# Reading a minibinder interface, one side chain at a time

The target is the THUMP domain of a probable tRNA sulfurtransferase from Natranaerobius thermophilus.

Target sequence: TRVLDRVTRVFGIETVSPAVKVESDLEVIKKTALQVFKNHMDSISPQNQVSFKVDCRRADKLFSKNSMEMNQILGAHILDHVPGLKVDVKQPQILLQVEIREDGTYIFTEK

Starting minibinder, 87 residues: GKVDKLEKKILNLIDRVTEEYEKDKDEEAIIMIEVDGDEYNHPLVIKKLSKKKRRILILNHLLKIYSKLYSKKEIKIAKKRILKKIQ

A model of the two together, with the target as the first chain:
């Protein structure tokens, strides 16, 4: 079982991403998510079309929108304000992550 | 062994978190740390501190995250070894 121990001894995958924390208010989240997305767009090489996905997760069950609703709202908001985008749920070039928690909402992109 | 791998990983993560903090040089930065496919990332708030105090803050946060994957004995040994290296 030493071989199984080596195969099953998987340390977690650790990414380190800077984030912005805002109050859990729909309009504040929309504004901040767009700005975080635009900042990430500015950091990559110009392209004719860039794919993205919004991945919103809701730990604060008192927030009025669920994760699916937030994905739709934030995705539409970004599409409305940034040209040259398309949605790709499987292999997005930009993954915008939003975590709505009891202490606030954290917004970040994956490197 | 198992503790040696944890020590190496935490030392690497301390360096990576420090690099991200230093890019913006803000008074306060939030660094999201993904662990073991947890549904939610682990936020670390880094305030303007001396380099030694900041490294200790990061160490303590990472040990808390890893405490669910390692025994209390393993965490204690790793902490002792890492403190000797970063102080």
């Amino acid at each position: 079982t030493r071989v199984l121990d080596r195969v099953t001894r998987v340390f977690g995958i650790e990414t380190v991403s800077p984030a912005v924390k805002v109050e859990s208010d729909l309009e504040v989240i929309k504004k901040t998510a767009l700005q975080v997305f635009k900042n990430h767009m500015d950091s990559i090489s110009p392209q004719n079309q860039v794919s993205f996905k919004v991945d919103c997760r809701r730990a604060d069950k008192l927030f009025s929108k669920n994760s699916m609703e937030m994905n739709q709202i934030l995705g539409a908001h970004i599409l409305d304000h940034v040209p040259g985008l398309k949605v790709d749920v499987k292999q997005p070039q930009i993954l915008l992550q939003v975590e709505i928690r009891e202490d606030g909402t954290y917004i970040f992109t994956e490197k | 062994g198992k503790v040696d791998k944890l020590e190496k990983k935490i030392l690497n993560l301390i360096d990576r978190v420090t690099e991200e903090y230093e890019k913006d040089k803000d008074e306060e930065a939030i660094i999201m740390i993904e662990v073991d496919g947890d549904e939610y990332n682990h936020p670390l708030v880094i305030k303007k501190l001396s380099k030694k105090k900041r490294r200790i803050l990061i160490l303590n946060h990472l040990l808390k995250i890893y405490s669910k994957l390692y025994s209390k004995k393993e965490i204690k040994i790793a902490k002792k070894r890492i403190l000797k290296k970063i102080q």

Every structure and binding effect here comes from a computational model's assessment of the interface, not from measurement.

The binder's first strand lies alongside a target strand, with binder Ile30, Met32 and Glu34 making backbone hydrogen bonds to target Ala19, Ser17 and Thr15, respectively. Its first helix meets target Glu14 and Val16, while binder residues 39 to 43 reach across the target's sheet. Each trial makes one swap in the working design, the best binder so far.

## 1. Arginine 16 to lysine

Binder Arg16, in the first helix, hydrogen-bonds to the backbone of target Glu14. Lysine is predicted to be tolerated, with no clear gain, so arginine stays. The lysine keeps that bond and touches target Val16, suggesting that either long, positive side chain can serve.

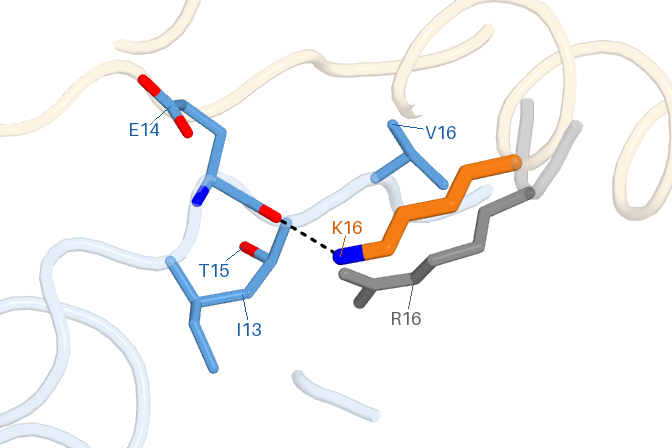
Arginine 16 to lysine near target Glu14 and Val16, with the old side chain gray, the new one orange and target residues blue. Each close-up shows one of several predicted models, with close polar atoms joined by dashes; the text goes by what most predictions agree on, which may be fewer bonds.

## 2. Methionine 32 to valine

Binder Met32 pairs with target Ser17 and rests against target Ala19, Tyr106 and Phe108. The variant is predicted to bind more weakly and is set aside. Its placement is uncertain, but valine probably lacks the reach to cover this hydrophobic patch.

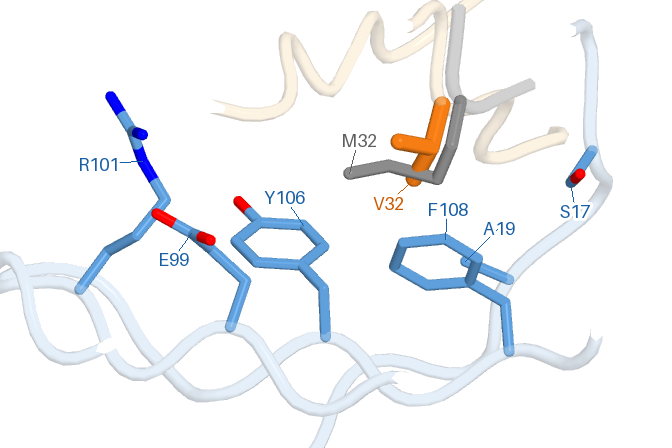
Methionine 32 to valine, with target Ser17, Ala19, Tyr106 and Phe108.

## 3. Valine 17 to arginine

Binder Val17, in the first helix, leans on target Val16. Arginine is predicted to be severely damaging, so valine stays. No reliable binding arrangement emerges, perhaps because a long, charged side chain cannot fit this small nonpolar contact.

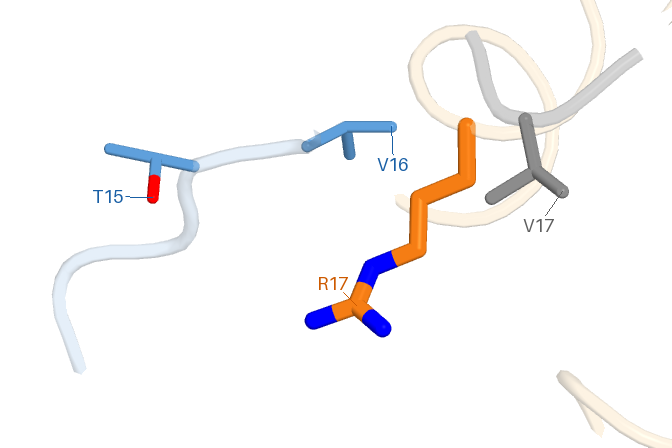
Valine 17 to arginine, overlaid on the earlier pose beside target Thr15 and Val16.

## 4. Glutamate 34 to aspartate

Binder Glu34 hydrogen-bonds to target Thr15 and sits near the like charge of target Glu110. Predicted binding is about the same, and the swap is not kept. Aspartate makes backbone bonds to target Glu14 and Thr15 and lies clear of Glu110, but loses the additional bond to Thr15. These changes may offset one another.

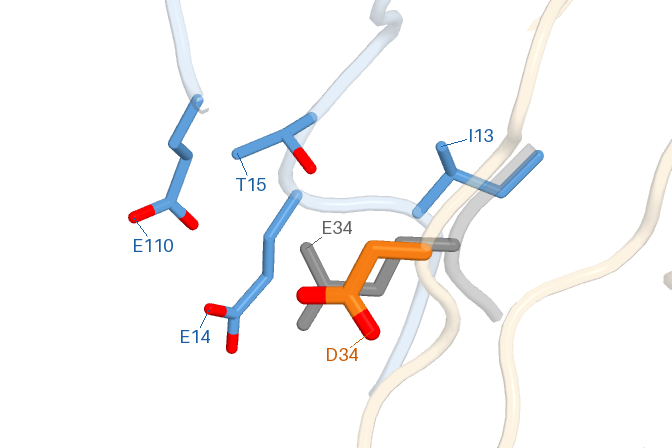
Glutamate 34 to aspartate, with target Glu14, Thr15 and Glu110.

## 5. Lysine 2 to threonine

Binder Lys2, at the start of the first helix, has no consistent contact with the target. Threonine is predicted to be tolerated without benefit, leaving the working design unchanged. It finds no lasting partner either, which likely explains the indifference.

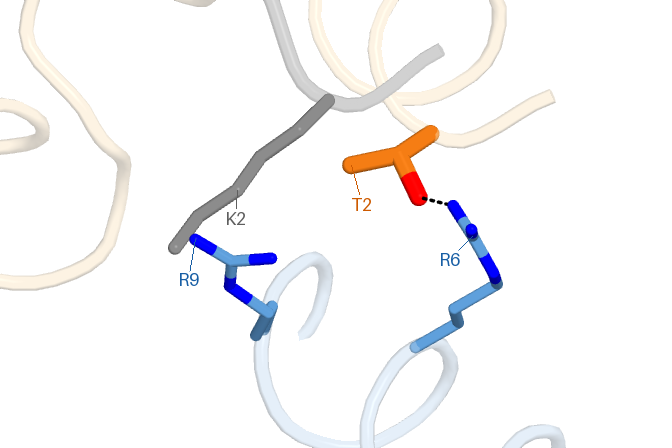
Lysine 2 to threonine, with target Arg6 and Arg9.

## 6. Isoleucine 33 to glutamine

Binder Ile33, in the first strand, only grazes target Thr15. With glutamine, the binder is predicted to bind far more weakly, and the swap is dropped. The model cannot place this variant with confidence. So slight a contact does not explain the loss; isoleucine may instead support the binder's own fold.

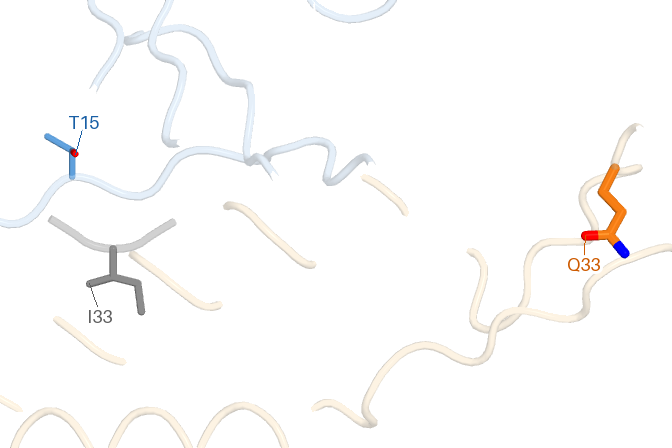
Isoleucine 33 to glutamine, overlaid on the earlier pose beside target Thr15.

## 7. Asparagine 41 to tyrosine

Binder Asn41, in a loop, touches target Phe108 and bonds through its backbone to target Glu99 and Arg101. The prediction is essentially unchanged, so asparagine remains. Tyrosine adds hydrogen bonds to target Gln97 and Glu110, while binder Tyr40 loses one to the backbone of target Ala59. Added contacts need not bring a net gain.

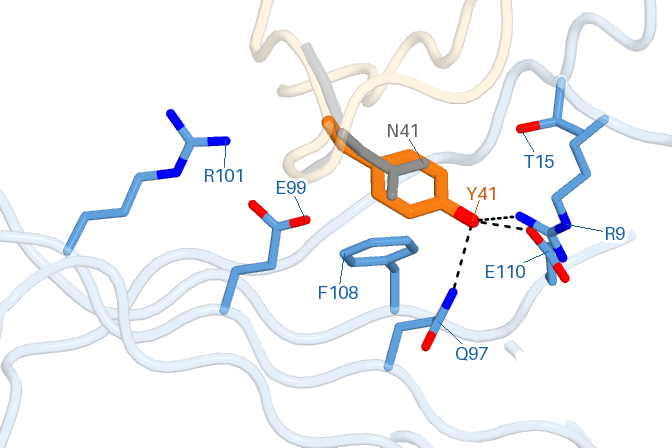
Asparagine 41 to tyrosine, with target Gln97, Glu99, Arg101, Phe108 and Glu110.

## 8. Proline 43 to tyrosine

Binder Pro43, in the second strand, sits against target Arg101 and Tyr106. This swap is predicted to be damaging and is not retained. The resulting complex is uncertain, though a compact ring plausibly fits here better than a bulky aromatic one.

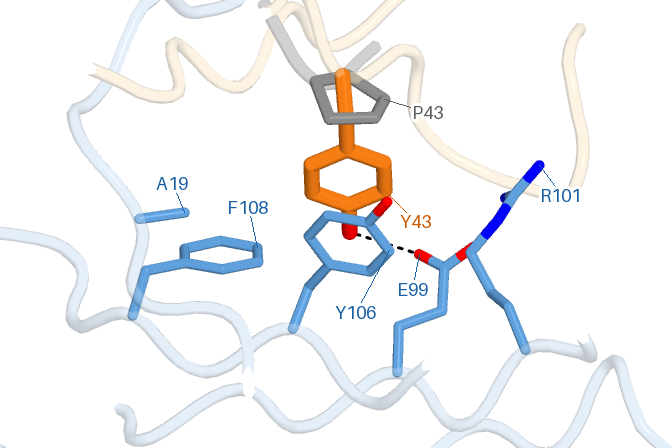
Proline 43 to tyrosine, with target Arg101 and Tyr106.

## 9. Methionine 32 to proline

Binder Met32 supplies both a backbone bond to target Ser17 and cover for the patch around target Tyr106. Much weaker binding is predicted with proline, so methionine stays. The model settles on no dependable arrangement. Proline lacks both an amide hydrogen and methionine's reach, so it probably compromises both roles.

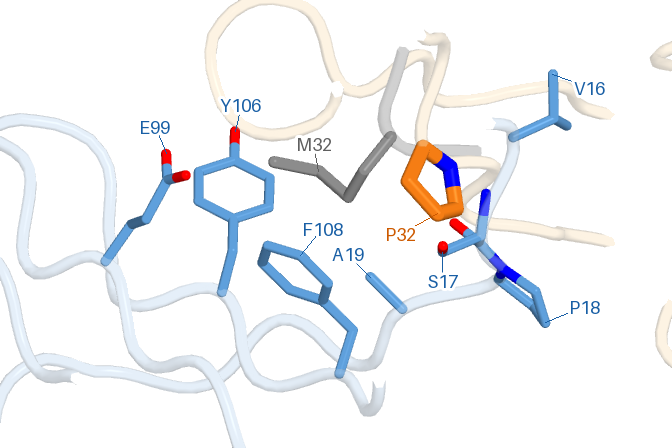
Methionine 32 to proline, overlaid on the earlier pose near target Ser17, Tyr106 and Phe108.

## 10. Isoleucine 31 to threonine

Binder Ile31, in the first strand, covers target Val16 and Pro18. The threonine variant is predicted to bind far more weakly and is discarded. Its contacts cannot be read reliably, but a smaller, more polar side chain likely suits these nonpolar partners poorly.

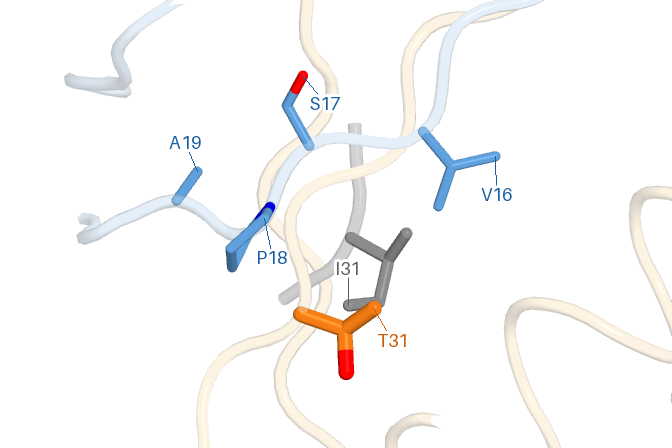
Isoleucine 31 to threonine, overlaid on the earlier pose near target Val16 and Pro18.

## 11. Aspartate 24 to serine

Binder Asp24, late in the first helix, makes no persistent target contact. Serine is predicted to be strongly advantageous and enters the working design. It has no regular partner on the target either, so contacts do not explain the gain. An indirect effect on the binder's shape or charge is possible.

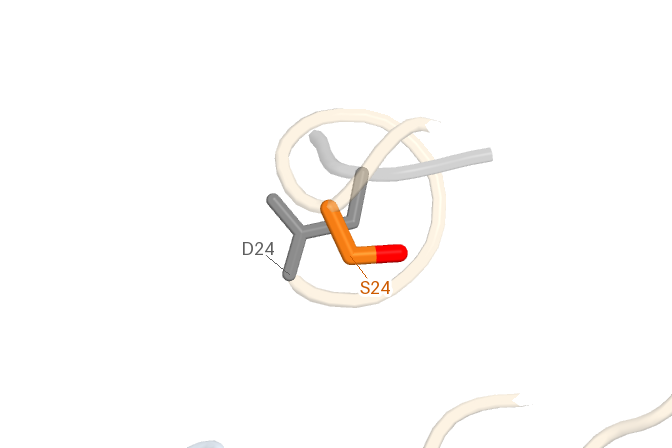
Aspartate 24 to serine, with no target residue near enough to draw.

## 12. Isoleucine 31 to tyrosine

In the working design, now carrying Ser24, binder Ile31 touches target Pro18. The variant is predicted to bind more tightly, and tyrosine is carried forward. It spans target Val16 and Pro18, suggesting that a broad ring covers this surface better than isoleucine or threonine. Other changes may contribute: binder Val35 meets target Glu14 and binder Tyr40 engages target Arg101, although binder Glu34 keeps only its backbone bond to target Thr15.

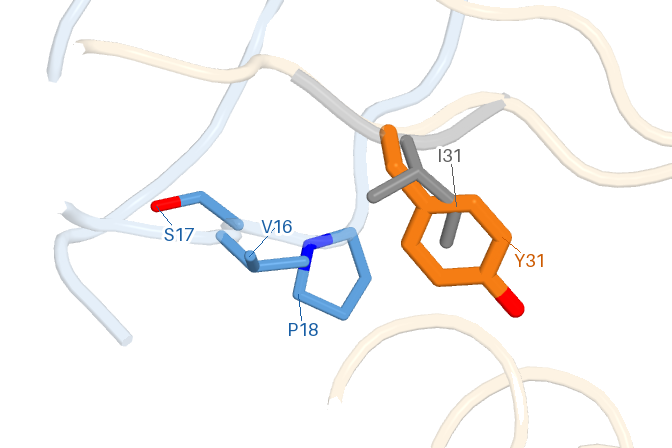
Isoleucine 31 to tyrosine, with target Val16, Ser17 and Pro18.

## 13. Isoleucine 30 to alanine

Binder Ile30 pairs with target Ala19 and nestles among that residue and target Lys21 and Tyr106. Alanine is predicted to be highly damaging, so isoleucine stays. The backbone bond survives, but the Lys21 contact disappears, binder Met32 loses target Ala19, and binder Tyr40 loses target Arg101. Isoleucine's bulk probably helps seat the strand.

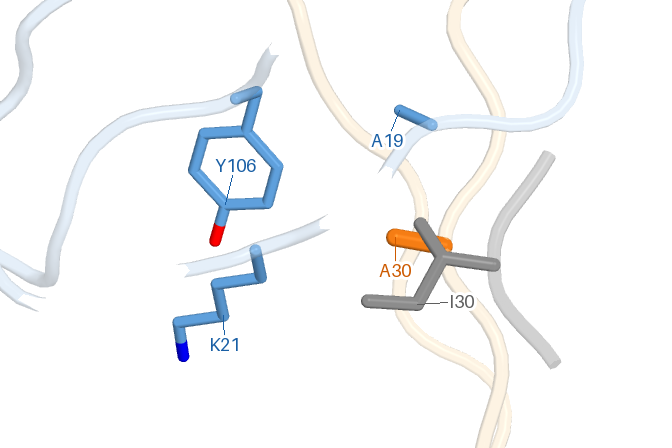
Isoleucine 30 to alanine, with target Ala19, Lys21 and Tyr106.

## 14. Glutamate 34 to arginine

Binder Glu34 now holds target Thr15 through the backbone alone. Tighter binding is predicted with arginine, which joins the working design. It preserves the pairing and adds a salt bridge to target Glu110 and a hydrogen bond to the backbone of target Val10, though binder Tyr40 lets go of target Arg101. Length and positive charge likely provide what neither acidic residue can.

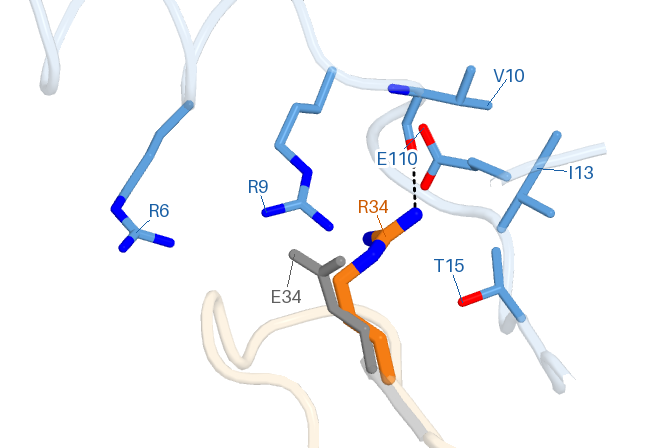
Glutamate 34 to arginine, with target Val10, Thr15 and Glu110.

## 15. Tyrosine 31 to phenylalanine

Binder Tyr31 lies over target Val16 and Pro18. Removing its hydroxyl is predicted to be tolerated, with little change, and tyrosine remains. Phenylalanine touches the same pair, supporting the idea that the ring is what matters.

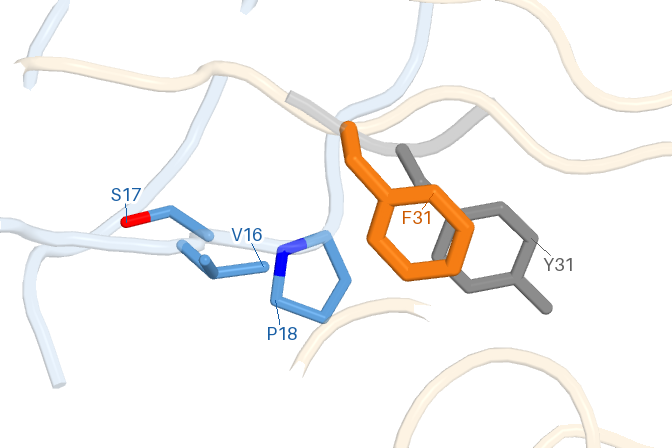
Tyrosine 31 to phenylalanine, with target Val16, Ser17 and Pro18.

## 16. Arginine 34 to proline

Binder Arg34 links to target Val10, Thr15 and Glu110. The proline variant is predicted to bind much more weakly, so arginine stays. Proline merely brushes target Glu14 and Thr15. Losing the backbone pairing along with both side-chain interactions probably outweighs the contacts gained elsewhere by binder Ile33 and Tyr40.

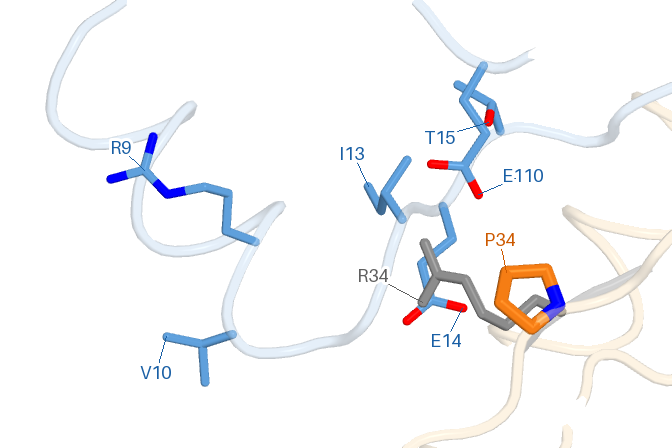
Arginine 34 to proline, with target Val10, Glu14, Thr15 and Glu110.

## 17. Leucine 13 to phenylalanine

Binder Leu13, in the first helix, rests against target Glu14. Phenylalanine is predicted to be very damaging and is not adopted. The ring reaches target Ile13 and Val16, and the binder shifts. New backbone bonds form, but binder Lys9 and Arg16 lose their salt bridge and hydrogen bond to target Glu14. The larger ring seems to push the helix off these anchors.

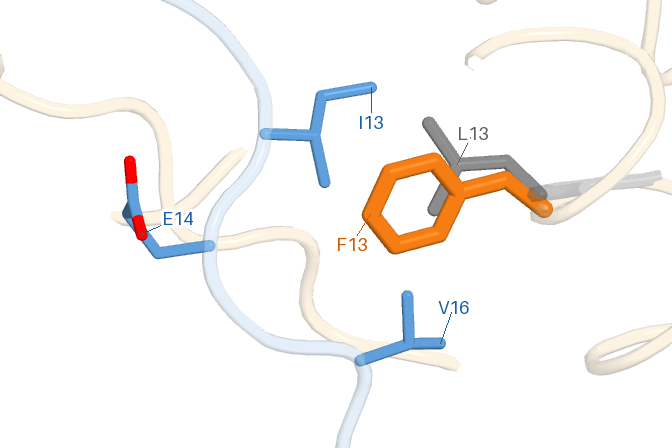
Leucine 13 to phenylalanine near target Ile13, Glu14 and Val16, with the old binder overlaid on the new pose.

## The final design and what the target wants

The best design carries three swaps: aspartate 24 to serine, isoleucine 31 to tyrosine and glutamate 34 to arginine. It is predicted to bind far more tightly than the start, with a confidently modelled interface.

Final sequence: GKVDKLEKKILNLIDRVTEEYEKSKDEEAIYMIRVDGDEYNHPLVIKKLSKKKRRILILNHLLKIYSKLYSKKEIKIAKKRILKKIQ

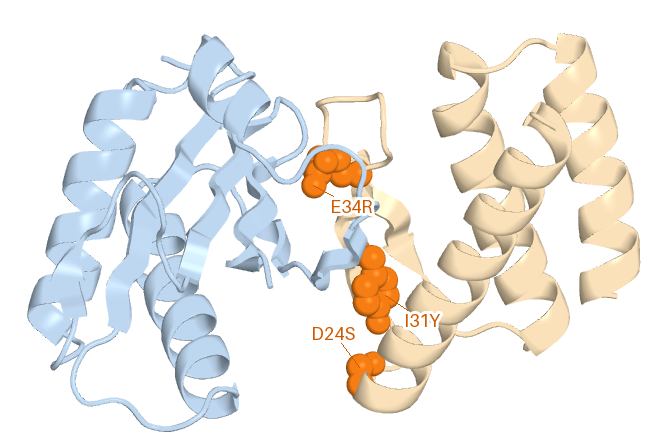
The final complex, with the target pale blue, the binder pale orange and side chains that differ from the start as orange spheres.

The predictions favor a binder strand paired to the target through positions 30, 32 and 34. Along it, they prefer isoleucine's bulk at 30, an aromatic ring at 31, methionine's reach at 32, nonpolar isoleucine at 33, and arginine at 34 facing target Glu110. Around it, they favor leucine at binder position 13, valine at 17 and proline at 43, with binder Lys9 and a long, positive residue at 16 holding target Glu14. Serine is preferred to aspartate at binder position 24 for unclear reasons.

They argue against proline at 32 or 34, against shrinking the strand's hydrophobic side chains or making them polar, and against oversized replacements at binder positions 13, 17 and 43.